# A minibinder on the POU-specific atypical domain of Homeobox-containing protein 1

The binder covered a largely nonpolar helical surface near the C-terminal end of its target, together with the tip of an earlier helix and the adjoining loop. The target was the POU-specific atypical domain of Homeobox-containing protein 1 from Caenorhabditis elegans, and the binder was a helical minibinder of 84 residues. All structures and binding effects described here were computed, not measured.

Target sequence: SQRTPMKEITTLDDPNELEEFMKQGEEACILDMKTFITQYSLRQTTVAMMTGVSQPYISKLLNGNHRELSLRCRKNIYCWYLNCRRHPNKLAAFLAD

Starting binder: SNLSPAERERRIDALKKQFLRTMARMLDEFEEDPKISKAQREELRAAHLRDLGRLNAAAQQRDLDAMREIIREQHAKRREIAAQ

Modelled complex:
Amino acid sequence: SQRTPMKEITTLDDPNELEEFMKQGEEACILDMKTFITQYSLRQTTVAMMTGVSQPYISKLLNGNHRELSLRCRKNIYCWYLNCRRHPNKLAAFLAD
Amino acid sequence: SNLSPAERERRIDALKKQFLRTMARMLDEFEEDPKISKAQREELRAAHLRDLGRLNAAAQQRDLDAMREIIREQHAKRREIAAQ
Repeated sequence: SQRTPMKEITTLDDPNELEEFMKQGEEACILDMKTFITQYSLRQTTVAMMTGVSQPYISKLLNGNHRELSLRCRKNIYCWYLNCRRHPNKLAAFLAD
Repeated sequence: SNLSPAERERRIDALKKQFLRTMARMLDEFEEDPKISKAQREELRAAHLRDLGRLNAAAQQRDLDAMREIIREQHAKRREIAAQ
């Protein structure tokens, strides 16, 4: 049921990193995430599993319908992205399990 | 053929996990190596993410030979870095 690894992959070392990331505006944040996900062939179901957000909501965020998700939910997904970008060893370790 | 569909999926999963475990170990080792610059660490991270993308694409195509080749390249890169 509940798994500790999901929280580890979405918790930032520096909480100010999220605030700095979001200063560019959420449209740009989403574009950065889409580029990362596409470039590394990550499936949306993998993103959903890692973030704990259902795949339909992952799809809505990535297609620009981000207002259909709560701000807290969107921030959690952005934290996932920032962790994976900064610490790809954490992504690798989580997926190896 | 030698492999049932279930065996092929298990083999794909095993190859994915083999790559991922090696990736995690290599990136951890490079973080602690004083001979590797920050720029080299960033390039190594980017290279492994690209190779993960290649591995995921090969797995989607059920291309076991491509997956094995990507893993062979990973081990070769590890040995090259160890030799410097």

Binder helix 1 made most of the starting interface. Its Lys17 lay against target Ala96, Leu20 against Ala92, Leu95 and Ala96, Met23 against Pro88 and Ala92, and Ala24 against Ala93. Further along, binder Leu27 covered target Pro88 and Asn89, and Asp28 hydrogen-bonded to that asparagine. From binder helix 2, Arg45 reached target Pro88, Leu49 met Tyr40 and Pro88, and Asn56 touched Ser41.

## Helix 1 along the target's alanines

The L20F variant showed greatly improved predicted binding compared with the starting design. In binder helix 1, Phe20 kept the leucine's target partners, Ala92, Leu95 and Ala96, but the binder shifted its position. Binder Met23 and Leu52 gained contact with target Tyr40, Asn56 exchanged its packing against target Ser41 for a hydrogen bond, and Leu49 left target Pro88.

Alanines present a shallow nonpolar surface, which a broad ring may have covered better than leucine did, although the shift could have mattered as much. This mutant became the running best.

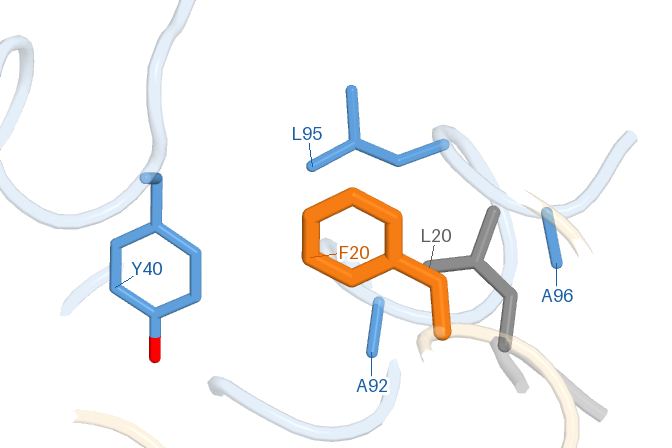
L20F with target Tyr40, Ala92, Leu95 and Ala96, showing the old side chain in gray, the new one in orange and target residues in blue. Here and below, any dashes link polar atoms that lie close in one sampled model; the description keeps to bonds found in a majority of the models.

Adding L27F, D28T and D65E to the binder was expected to raise affinity. Phe27 lay over target Pro88 and Asn89 as leucine had, and Thr28 kept the hydrogen bond to Asn89 without the aspartate's packing. Position 65, in binder helix 3, made no lasting target contact in either form, and binder Phe20 lost target Ala92. Aromatic rings often sit well against proline, which made Phe27 a plausible contributor, but the edits were not separated. All three were carried forward.

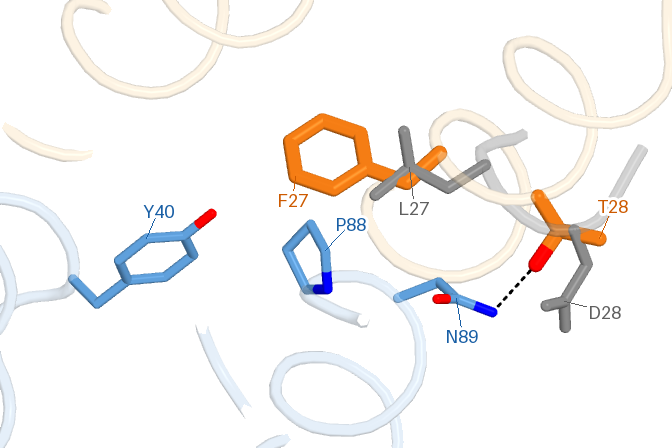
L27F and D28T with target Tyr40, Pro88 and Asn89.

For F20M, A24V and R45I together, the predicted change in binding was a large decrease. In the running best, Phe20 had touched target Leu95 and Ala96, Ala24 had faced Ala92 and Ala93, and Arg45 had met Pro88. The mutant could not be placed reliably, so its contacts were unknown. Losing the ring, crowding a close approach with valine or shortening the helix 2 side chain might each have contributed. None of the edits was kept.

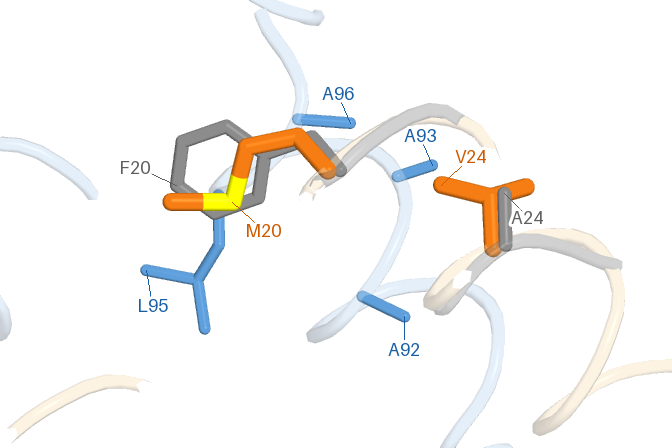
F20M and A24V with target Ala92, Ala93, Leu95 and Ala96.

## The margins of the interface

Had the binder taken on R21M, the predicted result would have been a large loss of binding. Arg21 in helix 1 had rested against target Ala96, which methionine only grazed. Binder Phe20 also lost Ala96, and Met23 and Ala24 lost target Ala92. In exchange, Phe20 reached target Tyr40, Met23 reached Pro88, and Lys17 hydrogen-bonded to the Ala96 backbone. The edit seemed to loosen the packing of helix 1 on the target's alanines, and Arg21 was retained.

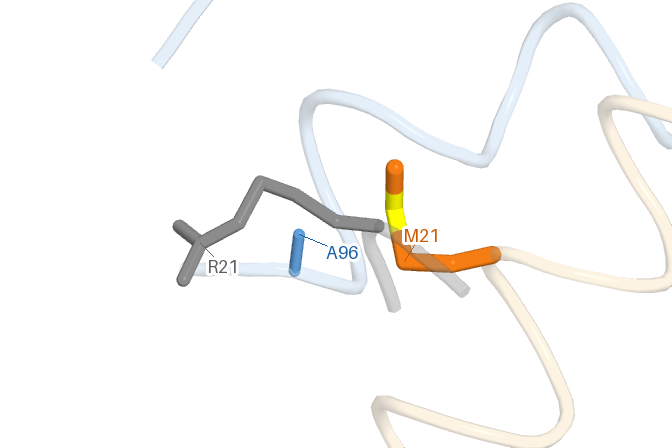
R21M with target Ala96.

Here is what M26E did to this binder: it left predicted affinity about the same. Neither methionine nor glutamate at this helix 1 position held a contact with the target, which probably explained why a charge was tolerated. Binder Arg45 lost its packing on target Pro88 with little apparent cost. The running best stayed as it was.

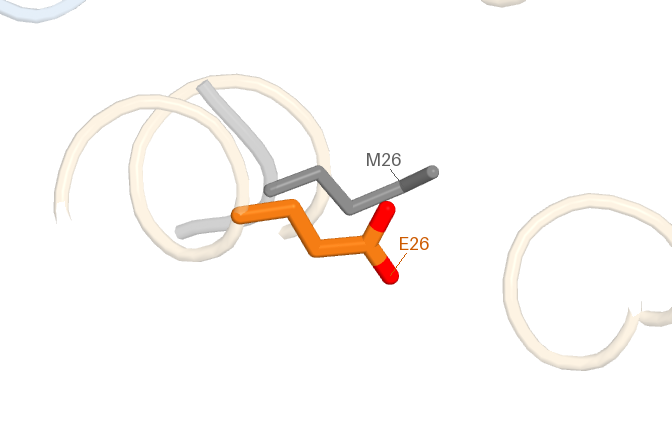
M26E, with no target residue near enough to be drawn.

The E31Q variant showed reduced predicted binding. Glu31 in binder helix 1 had only brushed target Asn89, and glutamine made similarly faint contact with His87 and Asn89. Binder Lys17 gained target Asp97 and Phe20 regained Ala92, while Arg21 lost Ala96. The edit removed a negative charge, but these small contact changes did not clearly explain the result. Glu31 stayed.

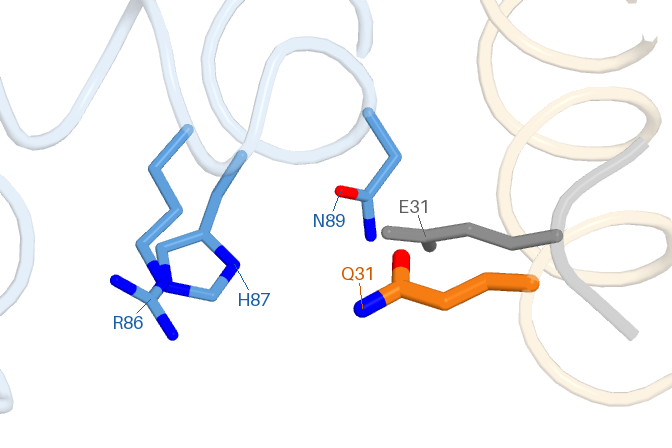
E31Q with target Arg86, His87 and Asn89.

Pairing E31Q with R45H was expected to leave affinity roughly intact. Gln31 still only skimmed target Asn89, His45 in helix 2 scarcely reached the Pro88 that arginine had rested on, and binder Lys17 again gained target Asp97. Since E31Q alone had fared worse, histidine may have offset its cost, though the contacts did not show how. Neither edit was carried forward.

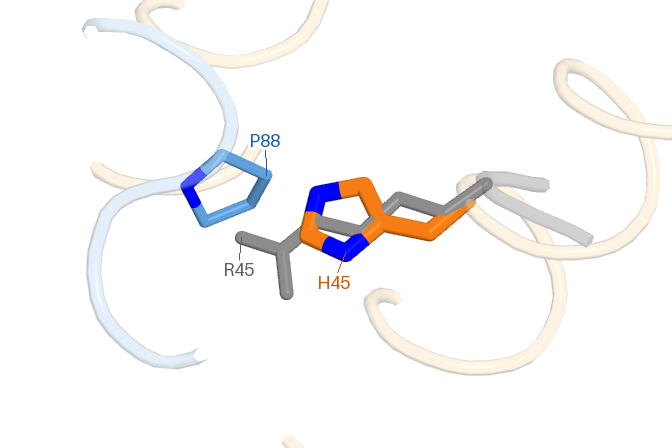
R45H with target Pro88.

## The surface around target Pro88 and Ala92

For M23F with K77F, the computed change in binding was an increase. Met23 in helix 1 had touched only target Ala92, whereas Phe23 spanned Pro88 and Ala92. Binder Phe20 regained Ala92, Ala24 reached target Asn89, and Glu31 formed a hydrogen bond to Asn89. Position 77 in helix 3 had no stable target contact before or after. Better coverage of the proline by Phe23 was therefore the likelier explanation, although no mutant isolated it. Both edits entered the running best.

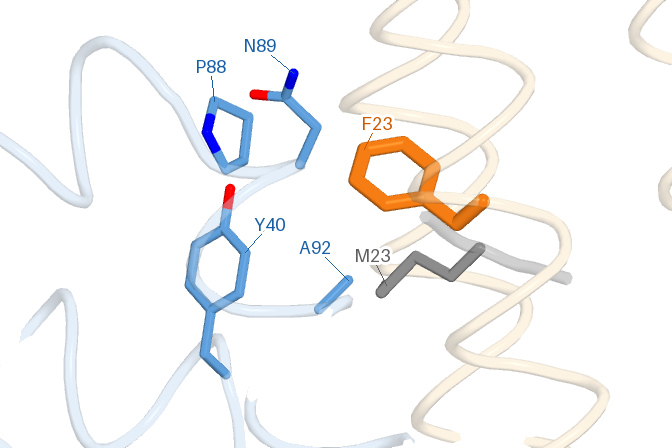
M23F with target Tyr40, Pro88, Asn89 and Ala92.

Had the binder then adopted F23Y, a large loss of binding would have been expected. Phe23 had lain against target Pro88 and Ala92, but with tyrosine no dependable bound arrangement emerged. The only chemical difference was a hydroxyl on the ring, suggesting that this nonpolar site lacked either the room or a hydrogen-bond partner for it. Phe23 was kept.

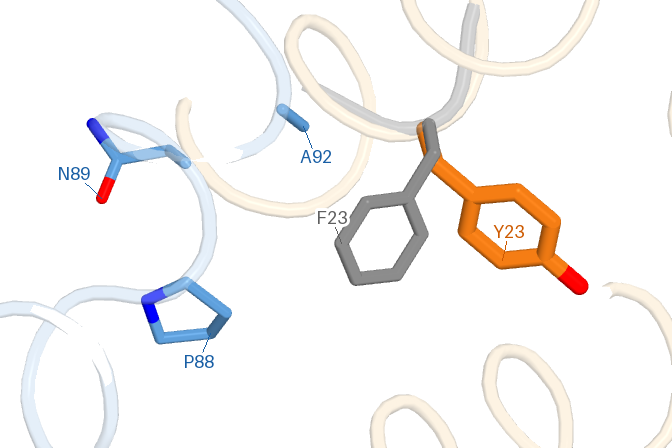
F23Y with target Pro88, Asn89 and Ala92.

What R21L and F23H did together was to lower predicted affinity sharply. By this stage binder Arg21 made only glancing contact with target Ala96, while Phe23 covered Pro88 and Ala92. The mutant's placement was too uncertain to assign new contacts. A smaller, more polar ring may have suited the site poorly, but replacing Arg21 alone had been costly earlier, so either edit could have been responsible. Both were dropped.

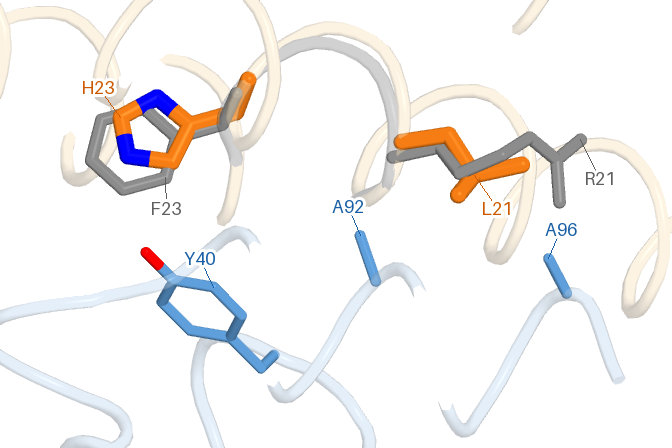
F23H and R21L with target Tyr40, Ala92 and Ala96.

The variant carrying F20I, F23I and A24W showed greatly reduced predicted binding. Between them, the original helix 1 residues had covered target Pro88, Asn89, Ala92, Ala93, Leu95 and Ala96, and no trustworthy complex was obtained with their replacements. All the new side chains were hydrophobic, so shape probably mattered. Branched isoleucines lack a flat face, and tryptophan needs far more room than alanine. The individual effects were unresolved, and the running best was unchanged.

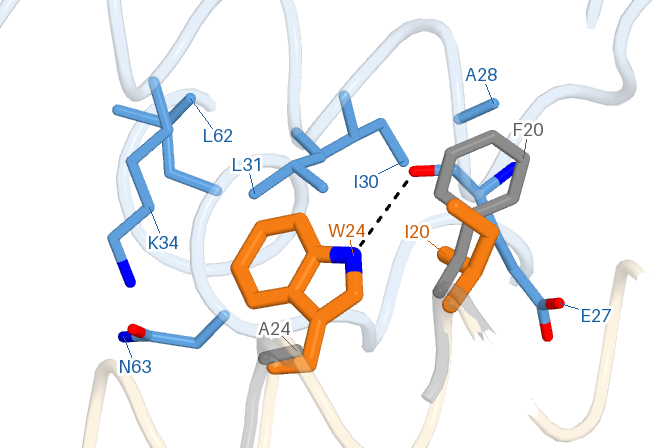
A24W and F20I, with the old binder overlaid on the new pose, beside target Glu27, Ala28, Ile30, Leu31, Lys34, Leu62 and Asn63.

## Where helices 1 and 2 meet target Pro88

F27L and R45H in the binder were expected to lower affinity substantially. Leu27 kept the ring's target partners, Pro88 and Asn89. In the running best, Arg45 had touched Pro88 and hydrogen-bonded to target Tyr40 and the backbone of Arg85, and histidine kept all but the backbone bond. Binder Phe20 and Phe23 gained Tyr40, but Phe23 left Pro88, and both Ala24 and Glu31 lost their hold on Asn89.

Smaller side chains may have supported this end of the interface less well. R45H had been tolerated alongside E31Q, but that was before arginine made these hydrogen bonds, so the loss could not be assigned to F27L alone. Neither edit was kept.

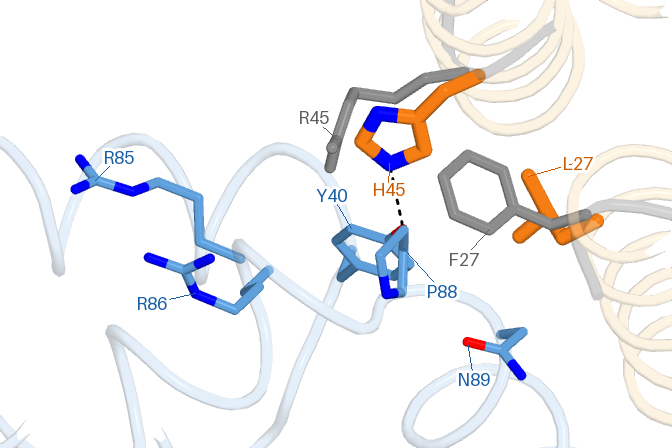
R45H and F27L with target Tyr40, Arg85, Arg86, Pro88 and Asn89.

For K17S, F23Q and F27S, the modelled change in binding was a large decrease. Binder Lys17 had leaned on target Ala96, Phe23 on Pro88 and Ala92, and Phe27 on Pro88 and Asn89. No credible binding position was found for the mutant. Smaller polar side chains presumably removed much of the nonpolar face of helix 1, though each edit's share was unknown. The running best was retained.

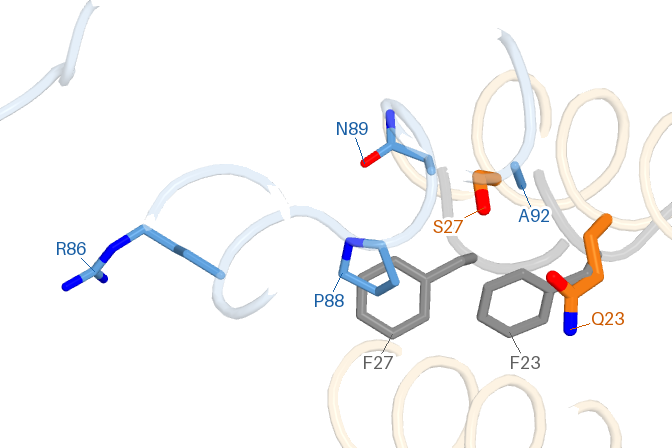
F27S and F23Q with target Arg86, Pro88, Asn89 and Ala92.

Had the binder taken on R45L, the predicted result would have been weaker binding. Leucine still touched target Pro88 but could not make the arginine's hydrogen bonds to Tyr40 and the Arg85 backbone. Binder Phe23 and Phe27 both lost Pro88, Ala24 lost target Asn89, and Phe23 gained Tyr40. In this design, the arginine's polar contacts may have helped hold the rings over the proline. The edit was not carried forward.

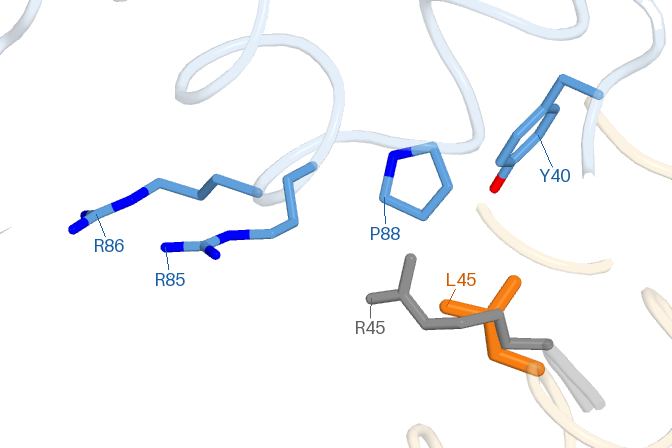
R45L with target Tyr40, Arg85, Arg86 and Pro88.

## The whole interface

The best design overall carried L20F, M23F, L27F, D28T, D65E and K77F. It was predicted to bind far better than the starting design, and its interface was modelled with confidence.

Final binder: SNLSPAERERRIDALKKQFFRTFARMFTEFEEDPKISKAQREELRAAHLRDLGRLNAAAQQRDLEAMREIIREQHAFRREIAAQ

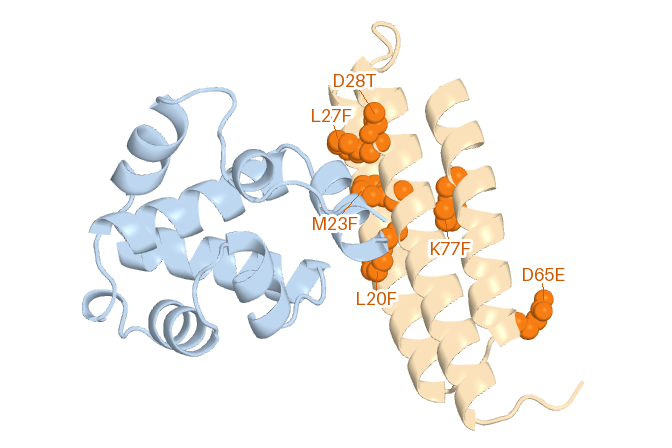
The whole final complex, with the target in pale blue, the binder in pale orange and side chains that differ from the start as orange spheres.

Against this target, the predictions favored a row of flat nonpolar rings on binder helix 1, with Phe20 over target Ala92, Leu95 and Ala96, and Phe23 and Phe27 around Pro88. Only the gain from Phe20 was shown by a single edit. The favored design kept a small Ala24 close to the target helix and long, basic Lys17 and Arg21 near target Ala96. Polar groups bordered the rings, with binder Thr28 hydrogen-bonded to target Asn89 and Glu31 to His87 and Asn89. On helix 2, Arg45 bonded to target Tyr40 and the Arg85 backbone, Leu49 and Leu52 lay against Tyr40, and Asn56 bonded to Ser41.

The predictions argued against tyrosine at binder position 23, methionine at 21, leucine at 45 and glutamine at 31 on its own. They also disfavored every combination that replaced an interface phenylalanine, including those that enlarged Ala24. An added negative charge was tolerated at binder position 26, away from the contact surface.